Q: The target is Bbp31 protein from Burkholderiaceae, possibly just one domain of it: MNNIPQAYLHTPSELVVLLVRAGWSQEEIANETESTQATISRILHGMHKDPKYSLVVKLRNAVLKLEELVE

The starting binder is: SAREEVKKEVREFKRKAERATSKEEIRRLFREAFRKIVKILKKEGVNVRKARKRARSGLKDVKENAEKYSLSLVRLILYATLLRIVIELLKQLQ

Predicted starting complex, target first:
Amino acid sequence: MNNIPQAYLHTPSELVVLLVRAGWSQEEIANETESTQATISRILHGMHKDPKYSLVVKLRNAVLKLEELVE
Amino acid sequence: SAREEVKKEVREFKRKAERATSKEEIRRLFREAFRKIVKILKKEGVNVRKARKRARSGLKDVKENAEKYSLSLVRLILYATLLRIVIELLKQLQ
Repeated sequence: MNNIPQAYLHTPSELVVLLVRAGWSQEEIANETESTQATISRILHGMHKDPKYSLVVKLRNAVLKLEELVE
Repeated sequence: SAREEVKKEVREFKRKAERATSKEEIRRLFREAFRKIVKILKKEGVNVRKARKRARSGLKDVKENAEKYSLSLVRLILYATLLRIVIELLKQLQ
């Protein structure tokens, strides 16, 4: 049984922080998650507490995609 | 292979950092993982200069904000920094 992926355990803002710190621009995150840079900025800064579930899933998938390159 | 050895070091950092009980321990684990990864990849001719700058910057950020950043956030920031470093270095492999 694999460990629960780290992406599954992170809040939306933590997922965005991880992607940004790993080298993604807010625009790249927005494109990958089919959202806007403004939405990503609000999530990053804790100004969007309840993003849609579909957006959270797409953020988690982006982190998993990143991790696949190195795990 | 060098790629697989590096991936192993990333997994080990993630595992050890999850169990760490202090921010200083996470910083030490990060330095250890980084040194091992650099050692592996320098043998392959990979240029590590930018990676060293990123590692120093990440460590400086979490050290200077030690009172402000939670243990969880320090772990996240250094893990993300390590991922960025490894992705950039692995792109240089032939």

A: Every structure and effect described here is a computed prediction, with no binding measurements behind it.

Q: Is p.Leu76Ala/p.Ile77Thr a predicted upgrade on the starting design?

A: No, a large downgrade. Both positions lie in the binder's fourth helix. Leu76 rests against the target's Glu14, Val17 and Leu18, whereas alanine only grazes His10, Glu14 and Leu18. Thr77 keeps isoleucine's contact with target Arg21. Lost hydrophobic contact may matter, but the pair does not separate the mutations.

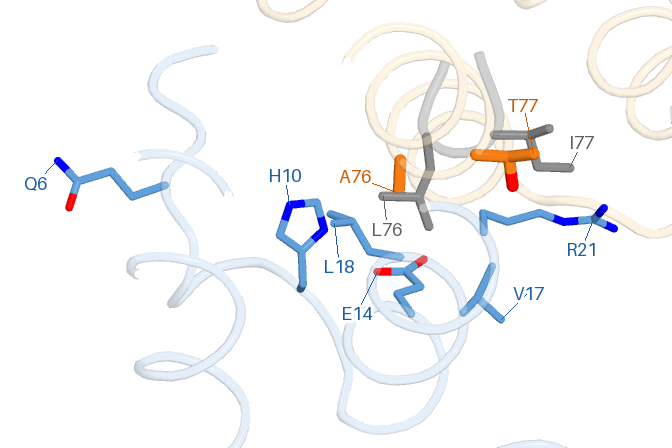
p.Leu76Ala/p.Ile77Thr near target Glu14, Val17, Leu18 and Arg21, with old side chains gray, new ones orange and target residues blue. Each close-up shows one of several predicted models, with close polar atoms joined by dashes; only those that persist from model to model count as bonds in the text.

Q: Is p.Leu76Ala alone expected to bind worse than the incumbent, the best design so far?

A: Yes, worse, though by less than the pair. Ala76 merely brushes target Tyr8 and Leu18. Binder Leu73 and Ile77 pick up target Val17, but in this setting they apparently cannot replace the leucine.

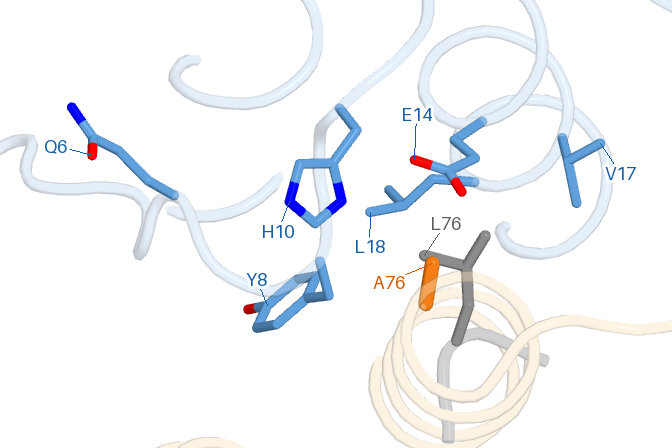
p.Leu76Ala near target Tyr8, Glu14, Val17 and Leu18.

Q: True or false: p.Leu76Ala/p.Arg84Phe would boost predicted affinity.

A: False; it drops sharply. Ala76 retains only target Leu18, while Phe84, further along the helix, meets target Ala22 and Gly23 as arginine does. Binder Tyr79 loses target Leu18, and binder Ile87 loses target Leu66. Phenylalanine seems to add to the cost here, perhaps by shifting the helix.

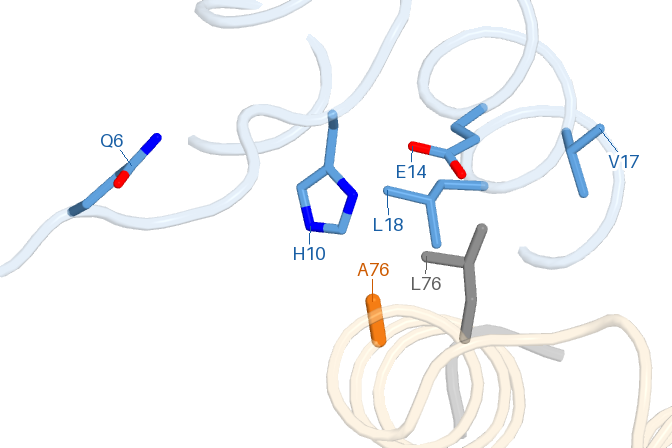
p.Leu76Ala near target Glu14, Val17 and Leu18.

Q: True or false: the p.Ala80Leu variant is modelled to bind less tightly than the incumbent.

A: True, far less tightly. Ala80, in the fourth helix, sits against target Leu18 and Arg21. With leucine there, no reliable bound arrangement emerges. The likely reason is that a bulky side chain has no room between the helices.

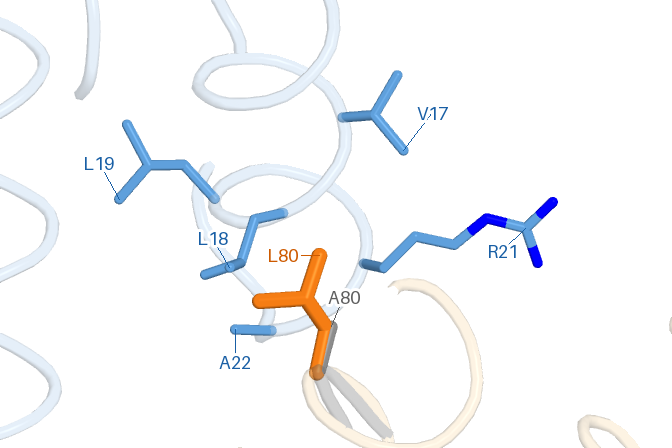
p.Ala80Leu laid onto the earlier design's pose, near target Leu18, Arg21 and Ala22.

Q: Relative to the incumbent, is p.Gly58Ala/p.Ala80Gly a tighter or looser binder in the predictions?

A: Tighter, so it becomes the incumbent. Position 58, in the third helix, has no lasting target contact with either residue. Gly80 only skims target Leu18, Arg21 and Ala22, and the interface rearranges. Binder Ser72 gains a hydrogen bond to target Glu14, Leu73 reaches target Val17, and Leu83 reaches target Val70. Binder Leu76 loses target Val17 and Leu18, and Ile87 loses target Leu66. Glycine may let the helices settle differently and alanine may steady the third helix, but neither can be credited alone.

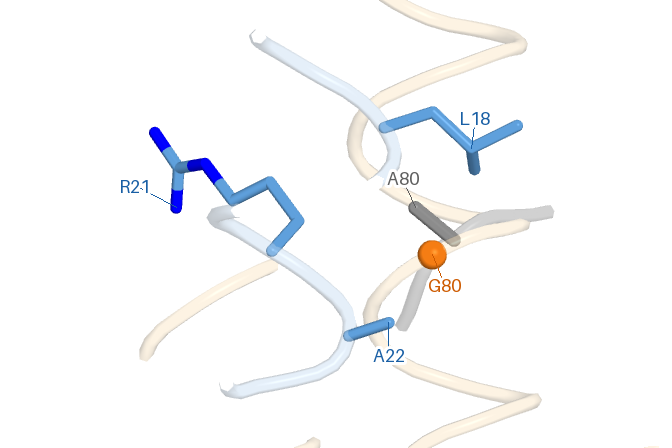
p.Ala80Gly near target Leu18, Arg21 and Ala22.

Q: Is p.Leu73Ile a predicted upgrade?

A: Yes, an upgrade, and it is carried forward into the new incumbent. In the fourth helix, Leu73 touches target Val17, whereas isoleucine lies against target Glu14. Binder Leu76 also regains target Leu18. Branching nearer the backbone plausibly gives this hydrophobic patch a better fit.

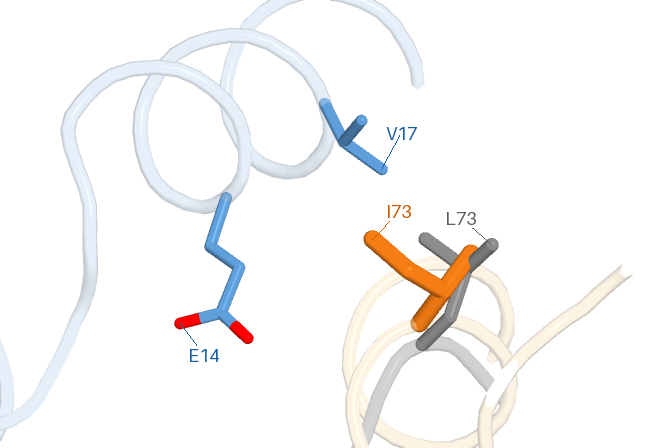
p.Leu73Ile near target Glu14 and Val17.

Q: Is the p.Tyr79Phe variant expected to bind worse than the incumbent?

A: No, it is equivalent, and the incumbent stays. Tyr79, in the fourth helix, lies against target Leu18 and Glu67 and hydrogen-bonds to the latter. Phenylalanine gives up the bond but keeps the ring contacts, suggesting that the hydroxyl is dispensable. A new hydrogen bond from binder Arg11 to the backbone of target Val70 may compensate.

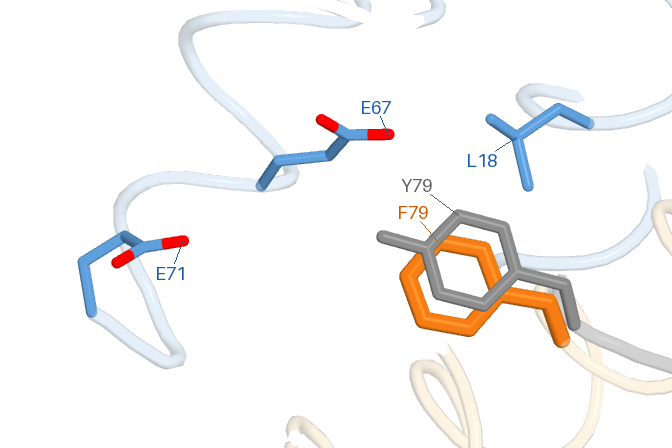
p.Tyr79Phe near target Leu18, Glu67 and Glu71.

Q: True or false: p.Ile77Thr would boost predicted affinity.

A: False; it stays level. Threonine, branched like isoleucine but smaller and polar, still meets target Arg21. That partly polar neighbour seems to accept either in this design.

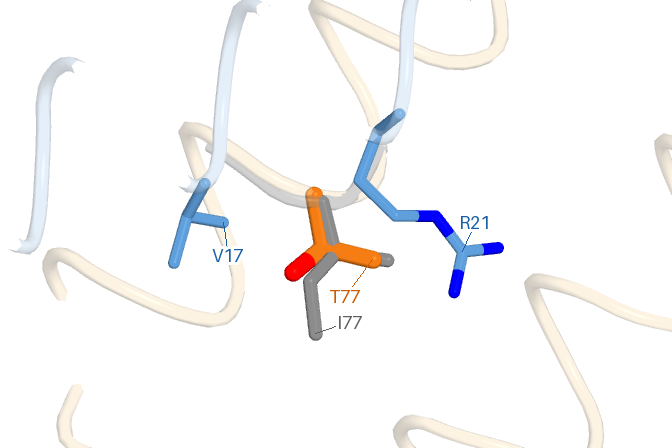
p.Ile77Thr near target Val17 and Arg21.

Q: True or false: the p.Ser57Glu variant is modelled to bind less tightly than the incumbent.

A: False; binding is roughly equal. Neither serine nor glutamate at this third-helix position has a steady target partner, so the added charge probably has little to act on. Binder Glu18 loses target Gln6 at no evident cost.

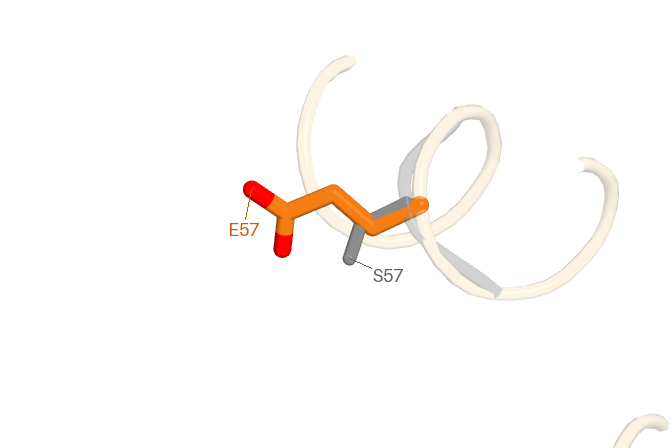
p.Ser57Glu, with no target residue close enough to draw.

Q: Relative to the present incumbent, is p.Leu76Ala/p.Ile77Thr a tighter or looser binder in the predictions?

A: Neither; it matches the incumbent. Leu76 here touches target His10, Glu14 and Leu18, and alanine now sits properly against Glu14, Val17 and Leu18. Thr77 keeps target Arg21, which gains a hydrogen bond from binder Thr81. The same pair is costly in the starting design, so the intervening mutations appear to let a short side chain reach the target.

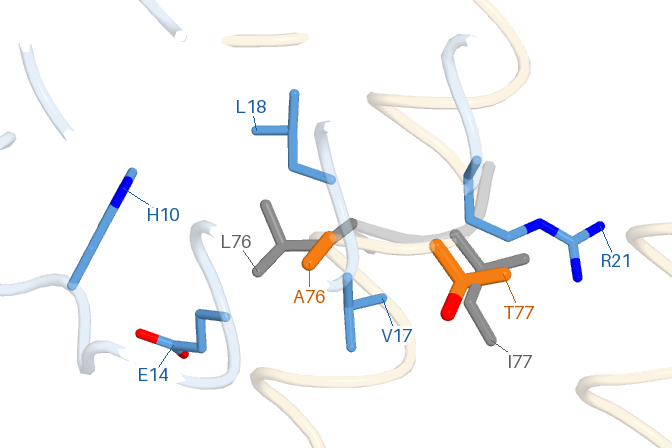
p.Leu76Ala/p.Ile77Thr near target His10, Glu14, Val17, Leu18 and Arg21.

Q: Is p.Tyr79Val a predicted upgrade?

A: No, a large downgrade. Valine keeps target Leu18 but loses all contact with Glu67, and a new salt bridge from binder Lys14 to target Glu71 does not rescue it. Since phenylalanine is tolerated, the ring's size and reach probably matter more than the hydrogen bond.

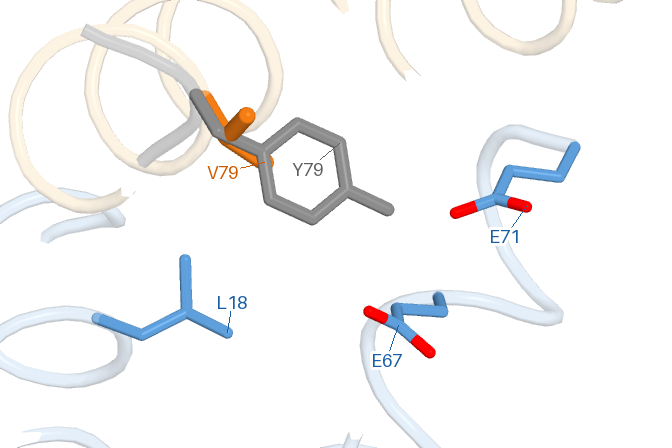
p.Tyr79Val near target Leu18, Glu67 and Glu71.

Q: Is p.Leu76Ala alone expected to bind worse than the present incumbent?

A: No, it is equivalent. Alanine trades leucine's contact with target His10 for Val17 and keeps Glu14 and Leu18. The tolerance therefore does not require Thr77, and seems to depend on how the helix sits.

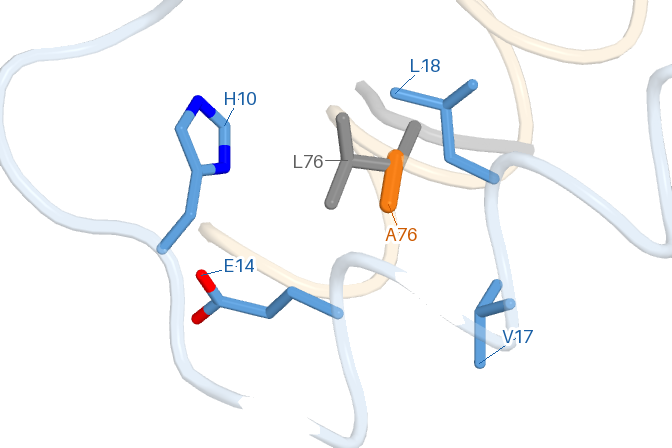
p.Leu76Ala near target His10, Glu14, Val17 and Leu18.

Q: True or false: p.Leu83Gln would boost predicted affinity.

A: False; it falls steeply. Both side chains reach from the fourth helix to target Leu66 and Val70, but glutamine brings a polar amide to a greasy surface, probably shedding water without finding a partner. Binder Tyr79 also loses its hold on target Glu67.

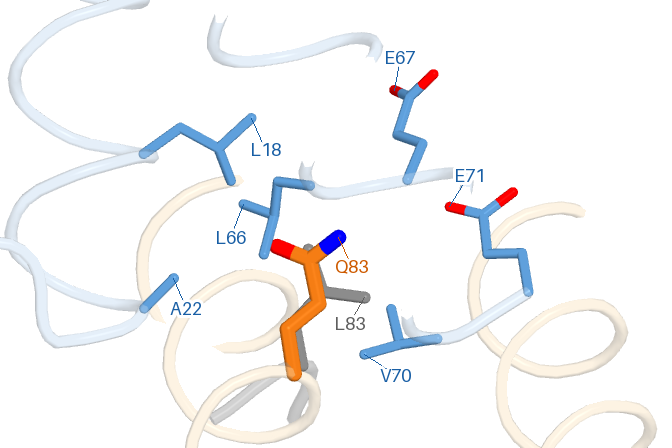
p.Leu83Gln near target Leu18, Leu66, Glu67 and Val70.

Q: True or false: the p.Ile87Tyr variant is modelled to bind less tightly than the incumbent.

A: False; binding is roughly equal. Ile87, late in the fourth helix, touches target Leu69 and Val70, while tyrosine keeps only Leu69. Binder Val86 also loses Val70, though binder Arg11 gains a hydrogen bond to its backbone. This end of the interface seems to have room for a ring.

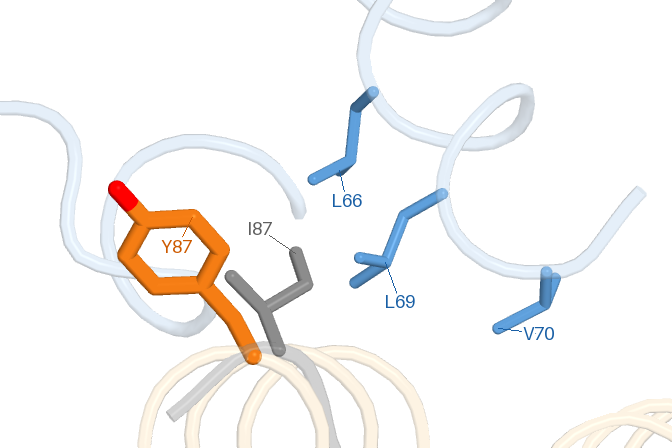
p.Ile87Tyr near target Leu66, Leu69 and Val70.

Q: Relative to the incumbent, is p.Glu9Leu a tighter or looser binder in the predictions?

A: Neither. This first-helix position makes no consistent target contact before or after, so the new hydrophobic side chain presumably has nothing on the target to cover.

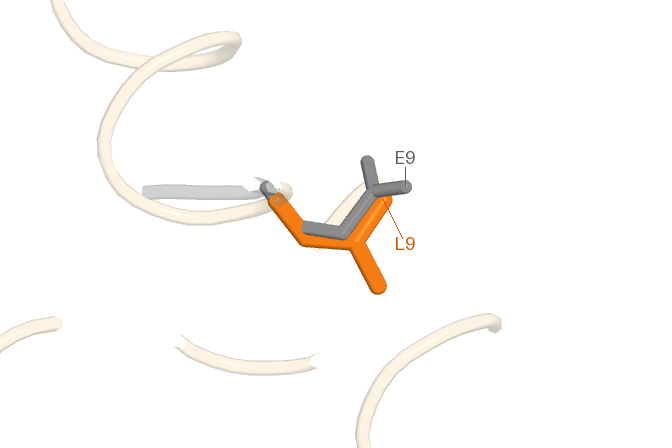
p.Glu9Leu, with no target residue close enough to draw.

Q: Is p.Glu18Asn/p.Gly80Asn a predicted upgrade?

A: No, a large downgrade. In the incumbent, Glu18 of the first helix touches target Gln6, and Gly80 lies close to target Leu18, Arg21 and Ala22. The variant has no dependable docked position. Crowding at 80 is the likelier cause, given the leucine result and the harmless loss of the Gln6 contact elsewhere, but neither mutation is isolated.

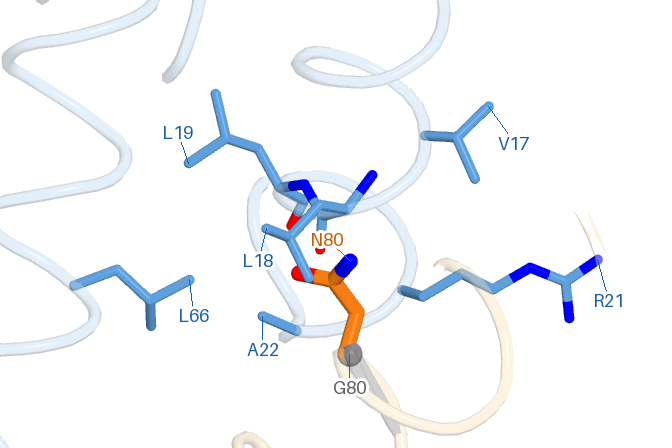
p.Gly80Asn laid onto the earlier design's pose, near target Leu18, Arg21 and Ala22.

Q: Is p.Leu76Ala/p.Arg84Phe expected to bind worse than the present incumbent?

A: No, it is equivalent, unlike in the starting design. Ala76 again meets target Glu14, Val17 and Leu18, and Phe84 takes over arginine's contacts with target Ala22 and Gly23. Arginine's charge appears unnecessary in this setting.

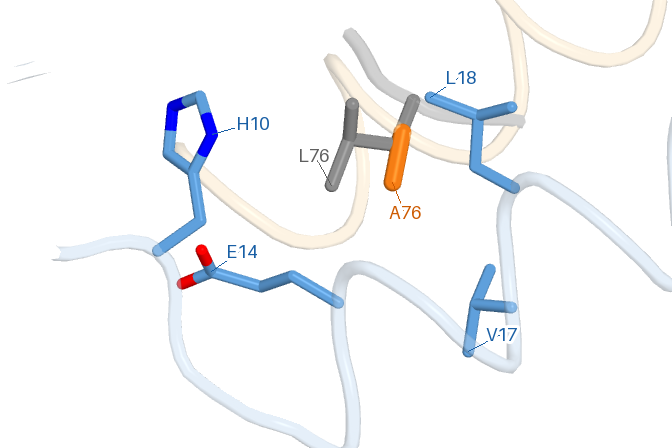
p.Leu76Ala near target His10, Glu14, Val17 and Leu18.

Q: Which design comes out best overall?

A: The one carrying p.Gly58Ala/p.Leu73Ile/p.Ala80Gly, which has a confidently modelled interface and is predicted to bind far better than the start: SAREEVKKEVREFKRKAERATSKEEIRRLFREAFRKIVKILKKEGVNVRKARKRARSALKDVKENAEKYSLSIVRLILYGTLLRIVIELLKQLQ

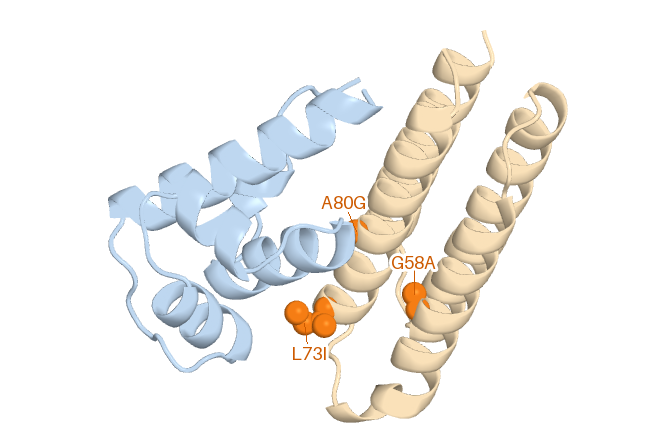
The final complex, with the target pale blue, the binder pale orange and side chains that differ from the start as orange spheres.

Q: What does this target want from a binder?

A: The predictions favor a helix laid across the target's Glu14, Leu18 and Arg21 and its Leu66 to Val70 stretch. On the binder, they favor a tiny residue at 80, an aromatic ring at 79 spanning target Leu18 and Glu67, a hydrophobic side chain at 83, and isoleucine over leucine at 73. Glycine at 80 is supported only together with alanine at 58.

Around that core, the best model has salt bridges from binder Lys14 to target Glu67 and binder Asp61 to target Arg21, plus a hydrogen bond from binder Ser72 to target Glu14, though none is tested directly. Binder positions 76, 77, 84 and 87 tolerate the replacements tried in the improved design, but leucine at 76 is the safer choice across backgrounds. Mutations at 9 and 57, away from the target, bring no gain. The predictions argue against bulk at 80, a short side chain at 79 and a polar one at 83.